# Substitutions in a minibinder against a TetR/AcrR family protein

The target is the TetR/AcrR family transcriptional regulator C-terminal domain-containing protein from Actinomycetes.

Target sequence: MQWSAGQVRDEQLVRLRKCLDPQRPPRPEDLERDLLALARARVALMTDFRDHFSLVRHIHGEAGHVPPEVLDAWQEAGPRRVSRELTVVLAALADHGLLDVHGDPAQATAHFMVLISAEIAQRSYWGVIPLSPEETDRITAVGVQTFLRAYGAAR

Starting binder sequence: SSKKEKKLKKEIKKTLKKLKKKAEKAHEKEDKKEIQKIVNEVYDVLDKAYDSGVKGLLKESLAIIFEIFQENLKYISLDQQIKLFRKLHRIFYS

Backbone model:
Amino acid sequence: MQWSAGQVRDEQLVRLRKCLDPQRPPRPEDLERDLLALARARVALMTDFRDHFSLVRHIHGEAGHVPPEVLDAWQEAGPRRVSRELTVVLAALADHGLLDVHGDPAQATAHFMVLISAEIAQRSYWGVIPLSPEETDRITAVGVQTFLRAYGAAR
Amino acid sequence: SSKKEKKLKKEIKKTLKKLKKKAEKAHEKEDKKEIQKIVNEVYDVLDKAYDSGVKGLLKESLAIIFEIFQENLKYISLDQQIKLFRKLHRIFYS
């Protein structure tokens, strides 16, 4: 049962660990391939962005601003858990000499997430007008390539 | 009174913890009807918290509520999530 007690309960975390195991980093020649698999898995969950922004828009339209305390708790129960796991993965890659995160693996994670998904979110109007699968994949692949130019281990 | 308020806060947290355990078992069994029942029970807890007029009742319970919802999103509609946030809004801004 993928939902066993005391284990990871978020399907996103399970998918991330299948793409890159922080205890078994890839060879240098496989890094881009495995990061792209991870990026594709994360982008496939773009439904979270659409449903999230639809939820926020409905609440703001009817009741004013979402209470900051409520929004923070919602993000902590979901999206921030995913970001923490990704940060563990990227830190492990850096520990093995595959990335240089400049002492800040959380910032590297934030940049990774922006590079693979922000253009998709903007151009699709946060899910209202979806991009084609081909264009989505192109943006994701270029995002990984750009990330590696910034954070790949030198030479 | 402060003593009565602390008792109510503990009661709410205990109820939500029981609901989370029930939701975990229902999720394992893919029991959509039980998940719907649990969502309605969460709404009832929020109505009780609001009707009490006591502030801060959910301070330690938000995580439990959101874990129930986020771990079962495939059975929980957008409208049900909106309803949850509306009930929370009136509690935190009352």

All structures and binding effects here are computed rather than measured, so they may be mistaken.

## Step 1: E24N

In the prediction, E24N seems not to matter for binding. E24, on the binder's helix 1, forms a salt bridge with target R9, whereas the shorter, neutral asparagine makes no lasting contact. The bridge therefore appears dispensable. The starting design remains the running best.

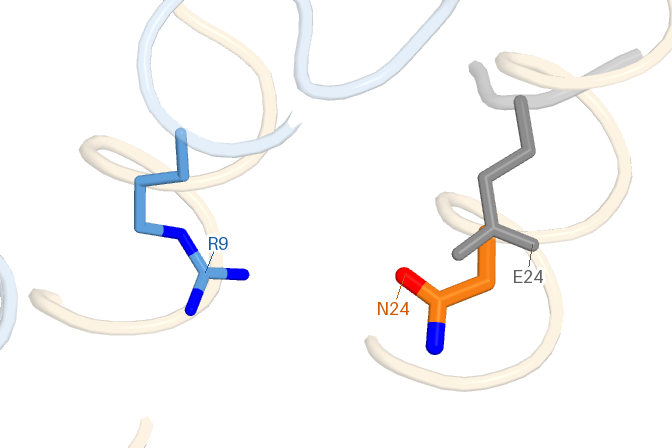
E24N beside target R9, with the old side chain in gray, the new one in orange and the target residue in blue. Throughout, dashed lines are the polar contacts of just the one model drawn; the text counts only contacts that most of the models share.

## Step 2: Q81N

The bottom line on Q81N is improved predicted binding. Both amides rest against target L55 from helix 4, asparagine being one methylene shorter. Elsewhere, binder L62 gains contact with target E69, and binder F69 leaves target W74. The helices may settle differently, but the contacts offer no clear explanation. Q81N is carried forward.

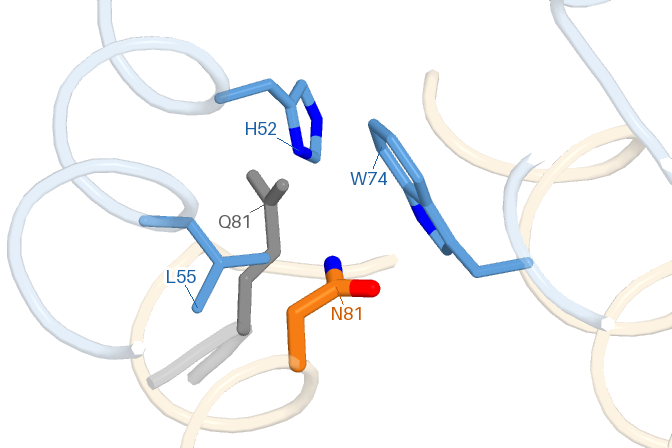
Q81N with target H52, L55 and W74.

## Step 3: F66M, Q70E and F92H

Applied to the running best, F66M, Q70E and F92H are predicted to strongly disfavor binding. On helix 3, F66 had covered target V70, A73 and W74, while Q70 hydrogen-bonded to the target backbone at W74 and G78. On helix 4, F92 lay against target P67, E69 and V70.

The variant cannot be placed reliably on the target. Losing both phenylalanines from a largely nonpolar surface is a plausible cause, though the effects cannot be separated. None of these substitutions is kept.

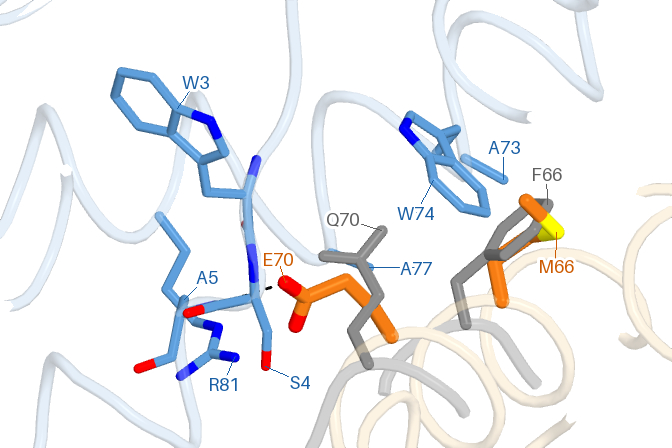
Q70E and F66M with target residues including A73, W74, A77 and R81.

## Step 4: L62F, E67I and F92R

What is modeled here is L62F with E67I and F92R, and the set appears to severely impair binding. Binder L62 had sat against target E69, V70 and A73, binder E67 grazed target A77, and binder F92 covered target P67, E69 and V70. No dependable bound arrangement emerges afterward. Extra bulk at 62 or a charge at 92 may suit this patch poorly. The running best stands.

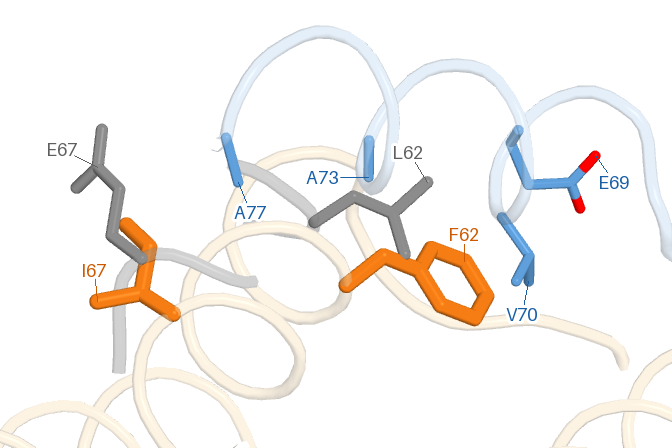
L62F and E67I with target E69, V70, A73 and A77.

## Step 5: E71Q, I82M and F85V

The binder is modified through E71Q, I82M and F85V, and its predicted affinity falls. Q71 gives up a salt bridge to target R81, and residue 82 trades target L55 for H58. Binder F85 had spanned target L55, I59, V66, V70 and W74, but the small valine reaches only L55. That lost hydrophobic coverage is a likely contributor, although F85V is not tested alone. The set is dropped.

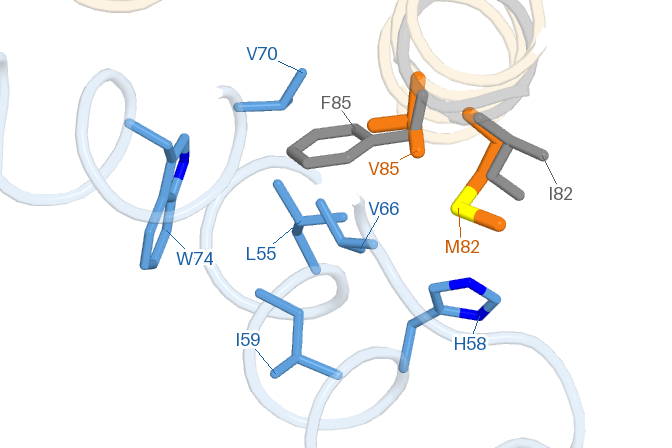
F85V and I82M with target L55, H58, I59, V66, V70 and W74.

## Step 6: K74P

With K74P included, the binder is expected to underperform the running best. The lysine has no persistent partner on the target. Proline meets target F49, and binder H89 gains a hydrogen bond to the backbone of target H65. Proline lacks the backbone NH used in helical hydrogen bonds, so strain in helix 3 may outweigh these added contacts. K74 stays.

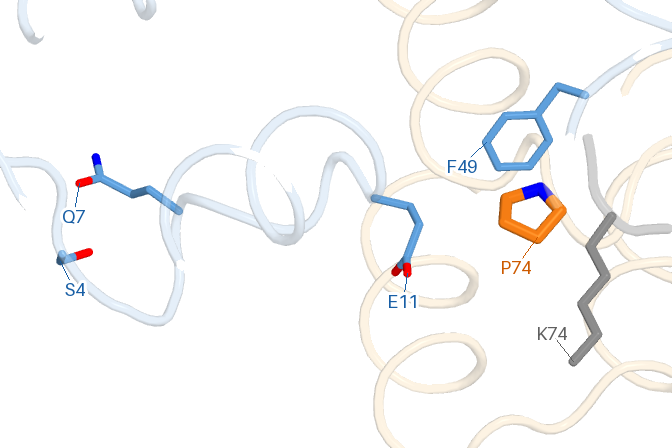
K74P with target S4, Q7, E11 and F49.

## Step 7: K59F

K59F seems to hurt predicted binding. The lysine on helix 3 lies against target E69, while phenylalanine finds no stable partner. Binder L62 and F92 also lose touch with target E69, as does binder Q70 with target A77. A flexible, positive side chain probably suits the acidic neighbor better than a rigid ring. K59 is retained.

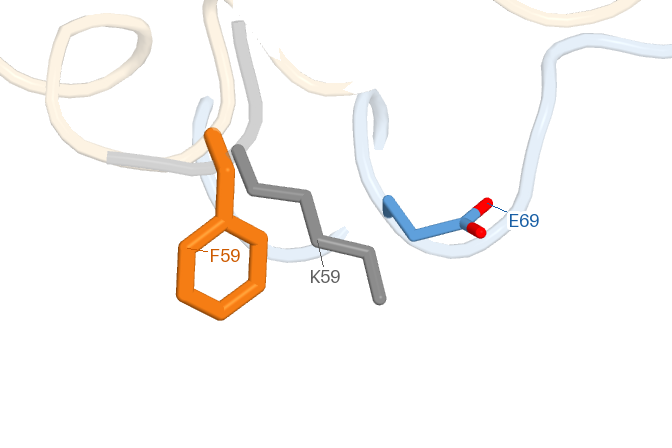
K59F with target E69.

## Step 8: Q70F and E71D

For Q70F with E71D, the computed result is improved binding. Binder residue 70 exchanges its hydrogen bonds to the target backbone for packing against W74, A77 and G78. Binder D71 preserves the salt bridge to target R81, and binder H89 gains a hydrogen bond to the backbone of target H65. Nonpolar burial may repay the bonds lost at 70, but the credit belongs to the pair. Both enter the running best.

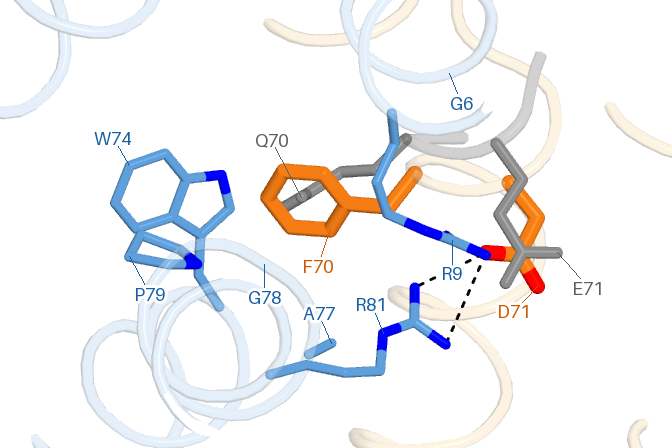
Q70F and E71D with target residues including W74, A77, G78 and R81.

## Step 9: F70V

Applied to the running best, F70V is predicted to be roughly binding-neutral. Valine keeps contact with target A77 but no longer reaches W74 or G78. This suggests that the aromatic ring is not essential and that a smaller nonpolar group can serve. With no clear gain, the binder keeps F70.

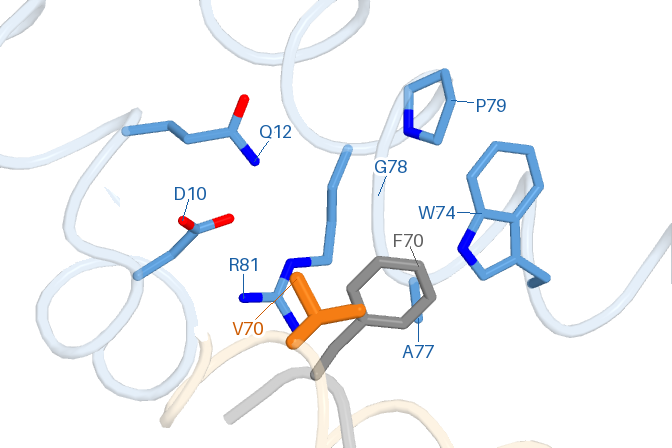
F70V with target residues including W74, A77 and G78.

## Step 10: D71E, L73M and L78Y

Modeled together, D71E, L73M and L78Y appear to enhance binding. The restored binder E71 lies against target R9 instead of bridging to R81. Binder L73 had no consistent contact, whereas the longer, flexible methionine reaches target Q12, F49 and H52. On helix 4, Y78 keeps leucine's contacts with target D51, S54 and L55 and adds H58.

Broader coverage of the target plausibly explains the gain, though each substitution's share is unknown. All three are carried forward.

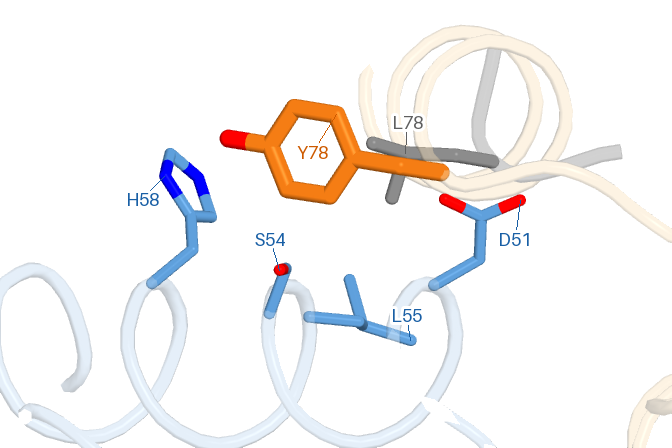
L78Y with target D51, S54, L55 and H58.

## Step 11: E24A

When the binder is modified through E24A, its predicted affinity holds about steady. Glutamate rests on target R9, which alanine only brushes, and binder K74 picks up target F49. As in step 1, position 24 seems to contribute little. The running best is unchanged.

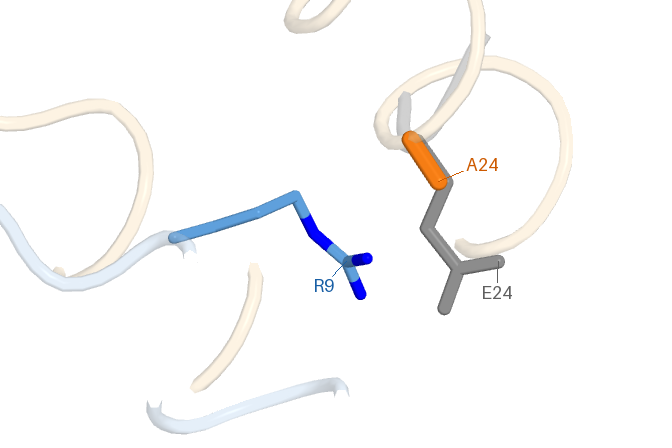
E24A with target R9.

## Step 12: Y78E and I82K

As long as Y78E and I82K are included, the binder is predicted to fall far short of the running best. E78 still touches target D51 and S54 but loses L55 and H58, and it brings a negative charge close to the acidic D51. K82 loses isoleucine's contact with target H58. Elsewhere, binder E71 leaves target R9, while binder K74 meets target F49. Repulsion and lost packing probably both contribute. Neither substitution is kept.

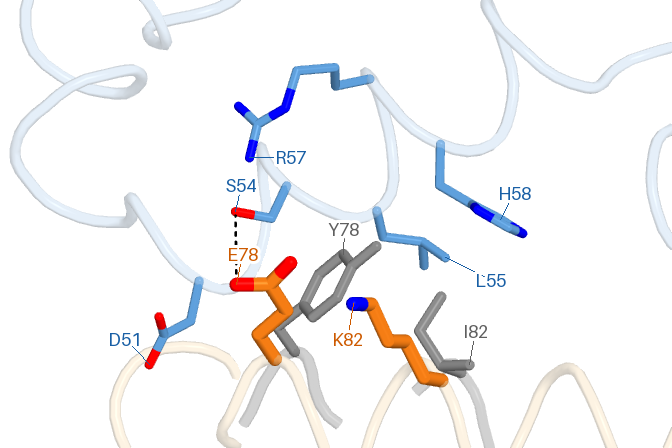
Y78E and I82K with target D51, S54, L55, R57 and H58.

## Step 13: F66Q

F66Q seems to hurt modeled binding badly. The binder's phenylalanine sits on target V70, A73 and W74, and with glutamine the bound position becomes uncertain. A polar amide is presumably a poor replacement against these hydrophobic side chains. Because this substitution comes alone, it points directly to the importance of F66, which stays.

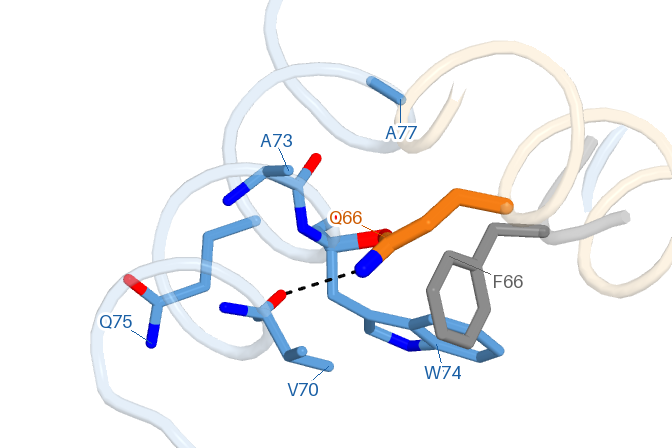
F66Q with target V70, A73, W74, Q75 and A77.

## Step 14: Y78N

The bottom line on Y78N is much poorer predicted binding. Asparagine retains target D51 and L55 but loses S54 and H58, and binder H27 parts from target R9. No charge is introduced this time, so losing the large side chain appears costly even without repulsion. Y78 remains in the running best.

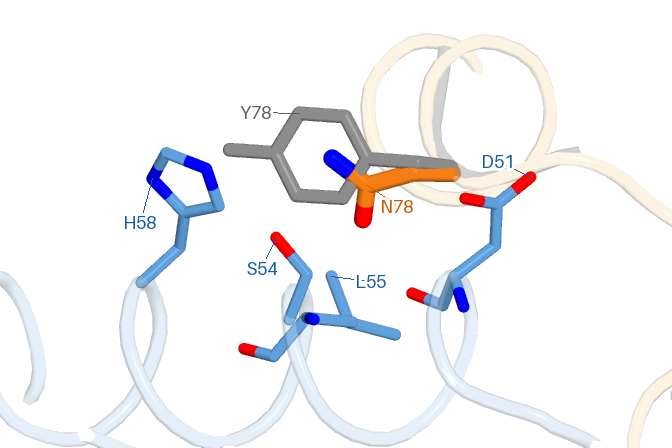
Y78N with target D51, S54, L55 and H58.

## Step 15: M73S, Y78G and H89S

Applied together, M73S, Y78G and H89S heavily disfavor binding in the prediction. Binder S73 loses target Q12, F49 and H52. G78 offers only a backbone hydrogen bond to target D51, while S89 still touches target P67, as histidine did.

The binder also shifts on the target: its H27 and E71 leave target R9, its F70 leaves target H52, and its Y93 meets target V66. The smaller side chains probably remove packing that holds it in place. The set is discarded.

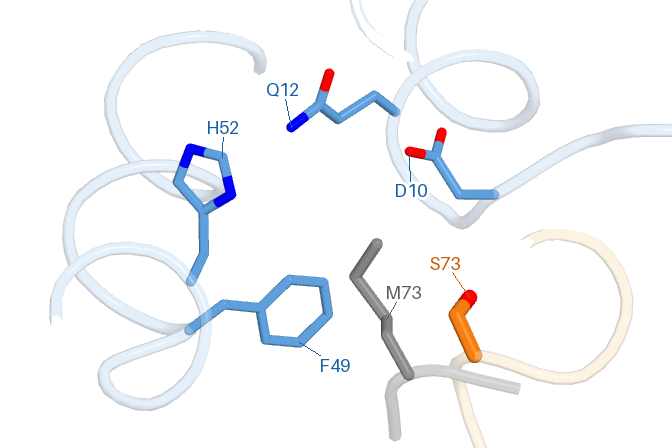
M73S with target D10, Q12, F49 and H52.

## Step 16: F92Y

The substitution modeled here is F92Y, and it appears to leave binding essentially unaffected. Either ring covers target P67, E69 and V70, and binder K74 gains contact with target F49. The added hydroxyl seems tolerated, perhaps because the ring's packing is preserved. The running best keeps F92.

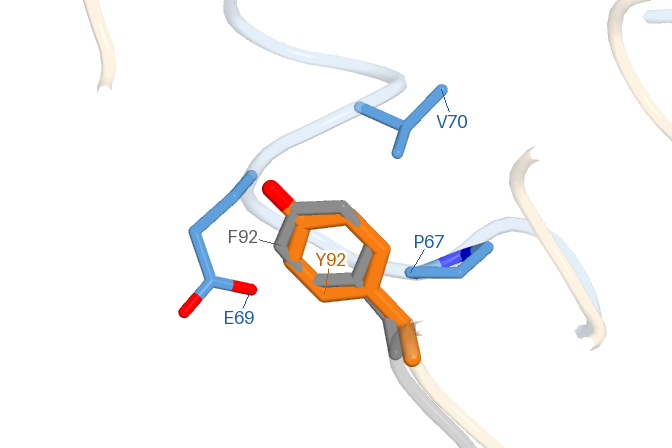
F92Y with target P67, E69 and V70.

## Step 17: F66E and N81G

With F66E and N81G, the binder's computed affinity falls sharply. F66 had covered target V70, A73 and W74, and N81 had touched target L55, but the variant yields no trustworthy complex. Given step 13, a charge in place of the ring at 66 could be enough to explain this, though glycine may also loosen helix 4. Both are dropped.

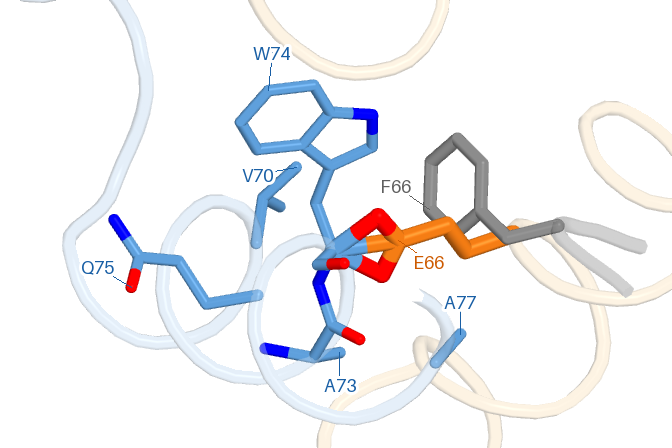
F66E with target V70, A73, W74, Q75 and A77.

## Step 18: E67I

With E67I included, the binder is expected to track the running best closely. Glutamate and isoleucine alike only skim target A77, so the position seems peripheral. This suggests that L62F, F92R or both drove the loss in step 4, although the surrounding design has since changed. E67I is not adopted.

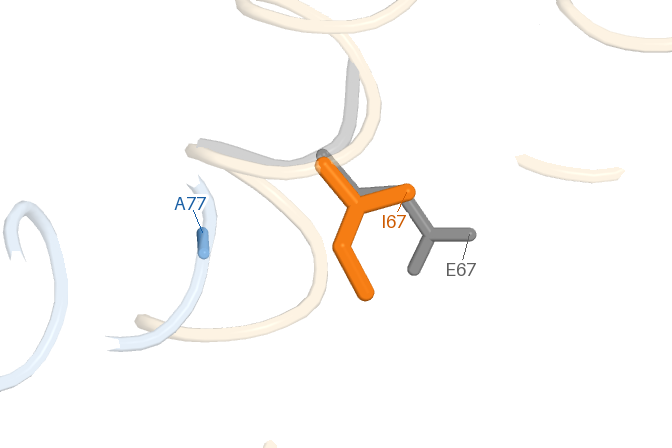
E67I with target A77.

## The final design

The overall best is the design from step 10, which is predicted to bind far better than the start and has a confidently modeled interface. It carries Q70F, L73M, L78Y and Q81N, with position 71 back at its original glutamate.

Final binder sequence: SSKKEKKLKKEIKKTLKKLKKKAEKAHEKEDKKEIQKIVNEVYDVLDKAYDSGVKGLLKESLAIIFEIFFENMKYISYDQNIKLFRKLHRIFYS

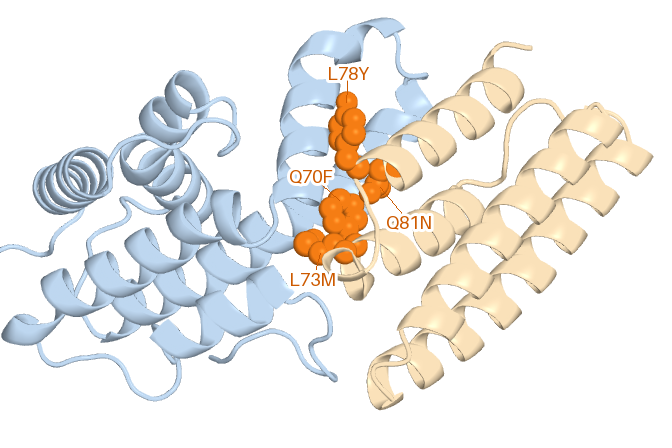
The whole final complex, with the target in pale blue, the binder in pale orange and the side chains that differ from the start as orange spheres.

## What this target wants from a binder

The predictions favor broad, mostly nonpolar packing from binder helices 3 and 4. The clearest evidence is for phenylalanine at 66, against target V70, A73 and W74, and for a large side chain such as tyrosine at 78, across target D51, S54, L55 and H58. Single substitutions also favor asparagine over glutamine at 81, and lysine over phenylalanine at 59, beside target E69.

Combined substitutions give less direct support to binder M73 against target Q12, F49 and H52, and to binder F85 in the hydrophobic patch around target L55, V70 and W74. Binder position 70 accepts phenylalanine or valine, and 92 accepts phenylalanine or tyrosine. Positions 24 and 67 seem indifferent to the replacements tried alone.

The predictions argue against polar or charged residues at binder position 66, small or acidic ones at 78, and proline at 74. They also suggest caution about shrinking F85, enlarging L62, or placing a charge at 82 or 92.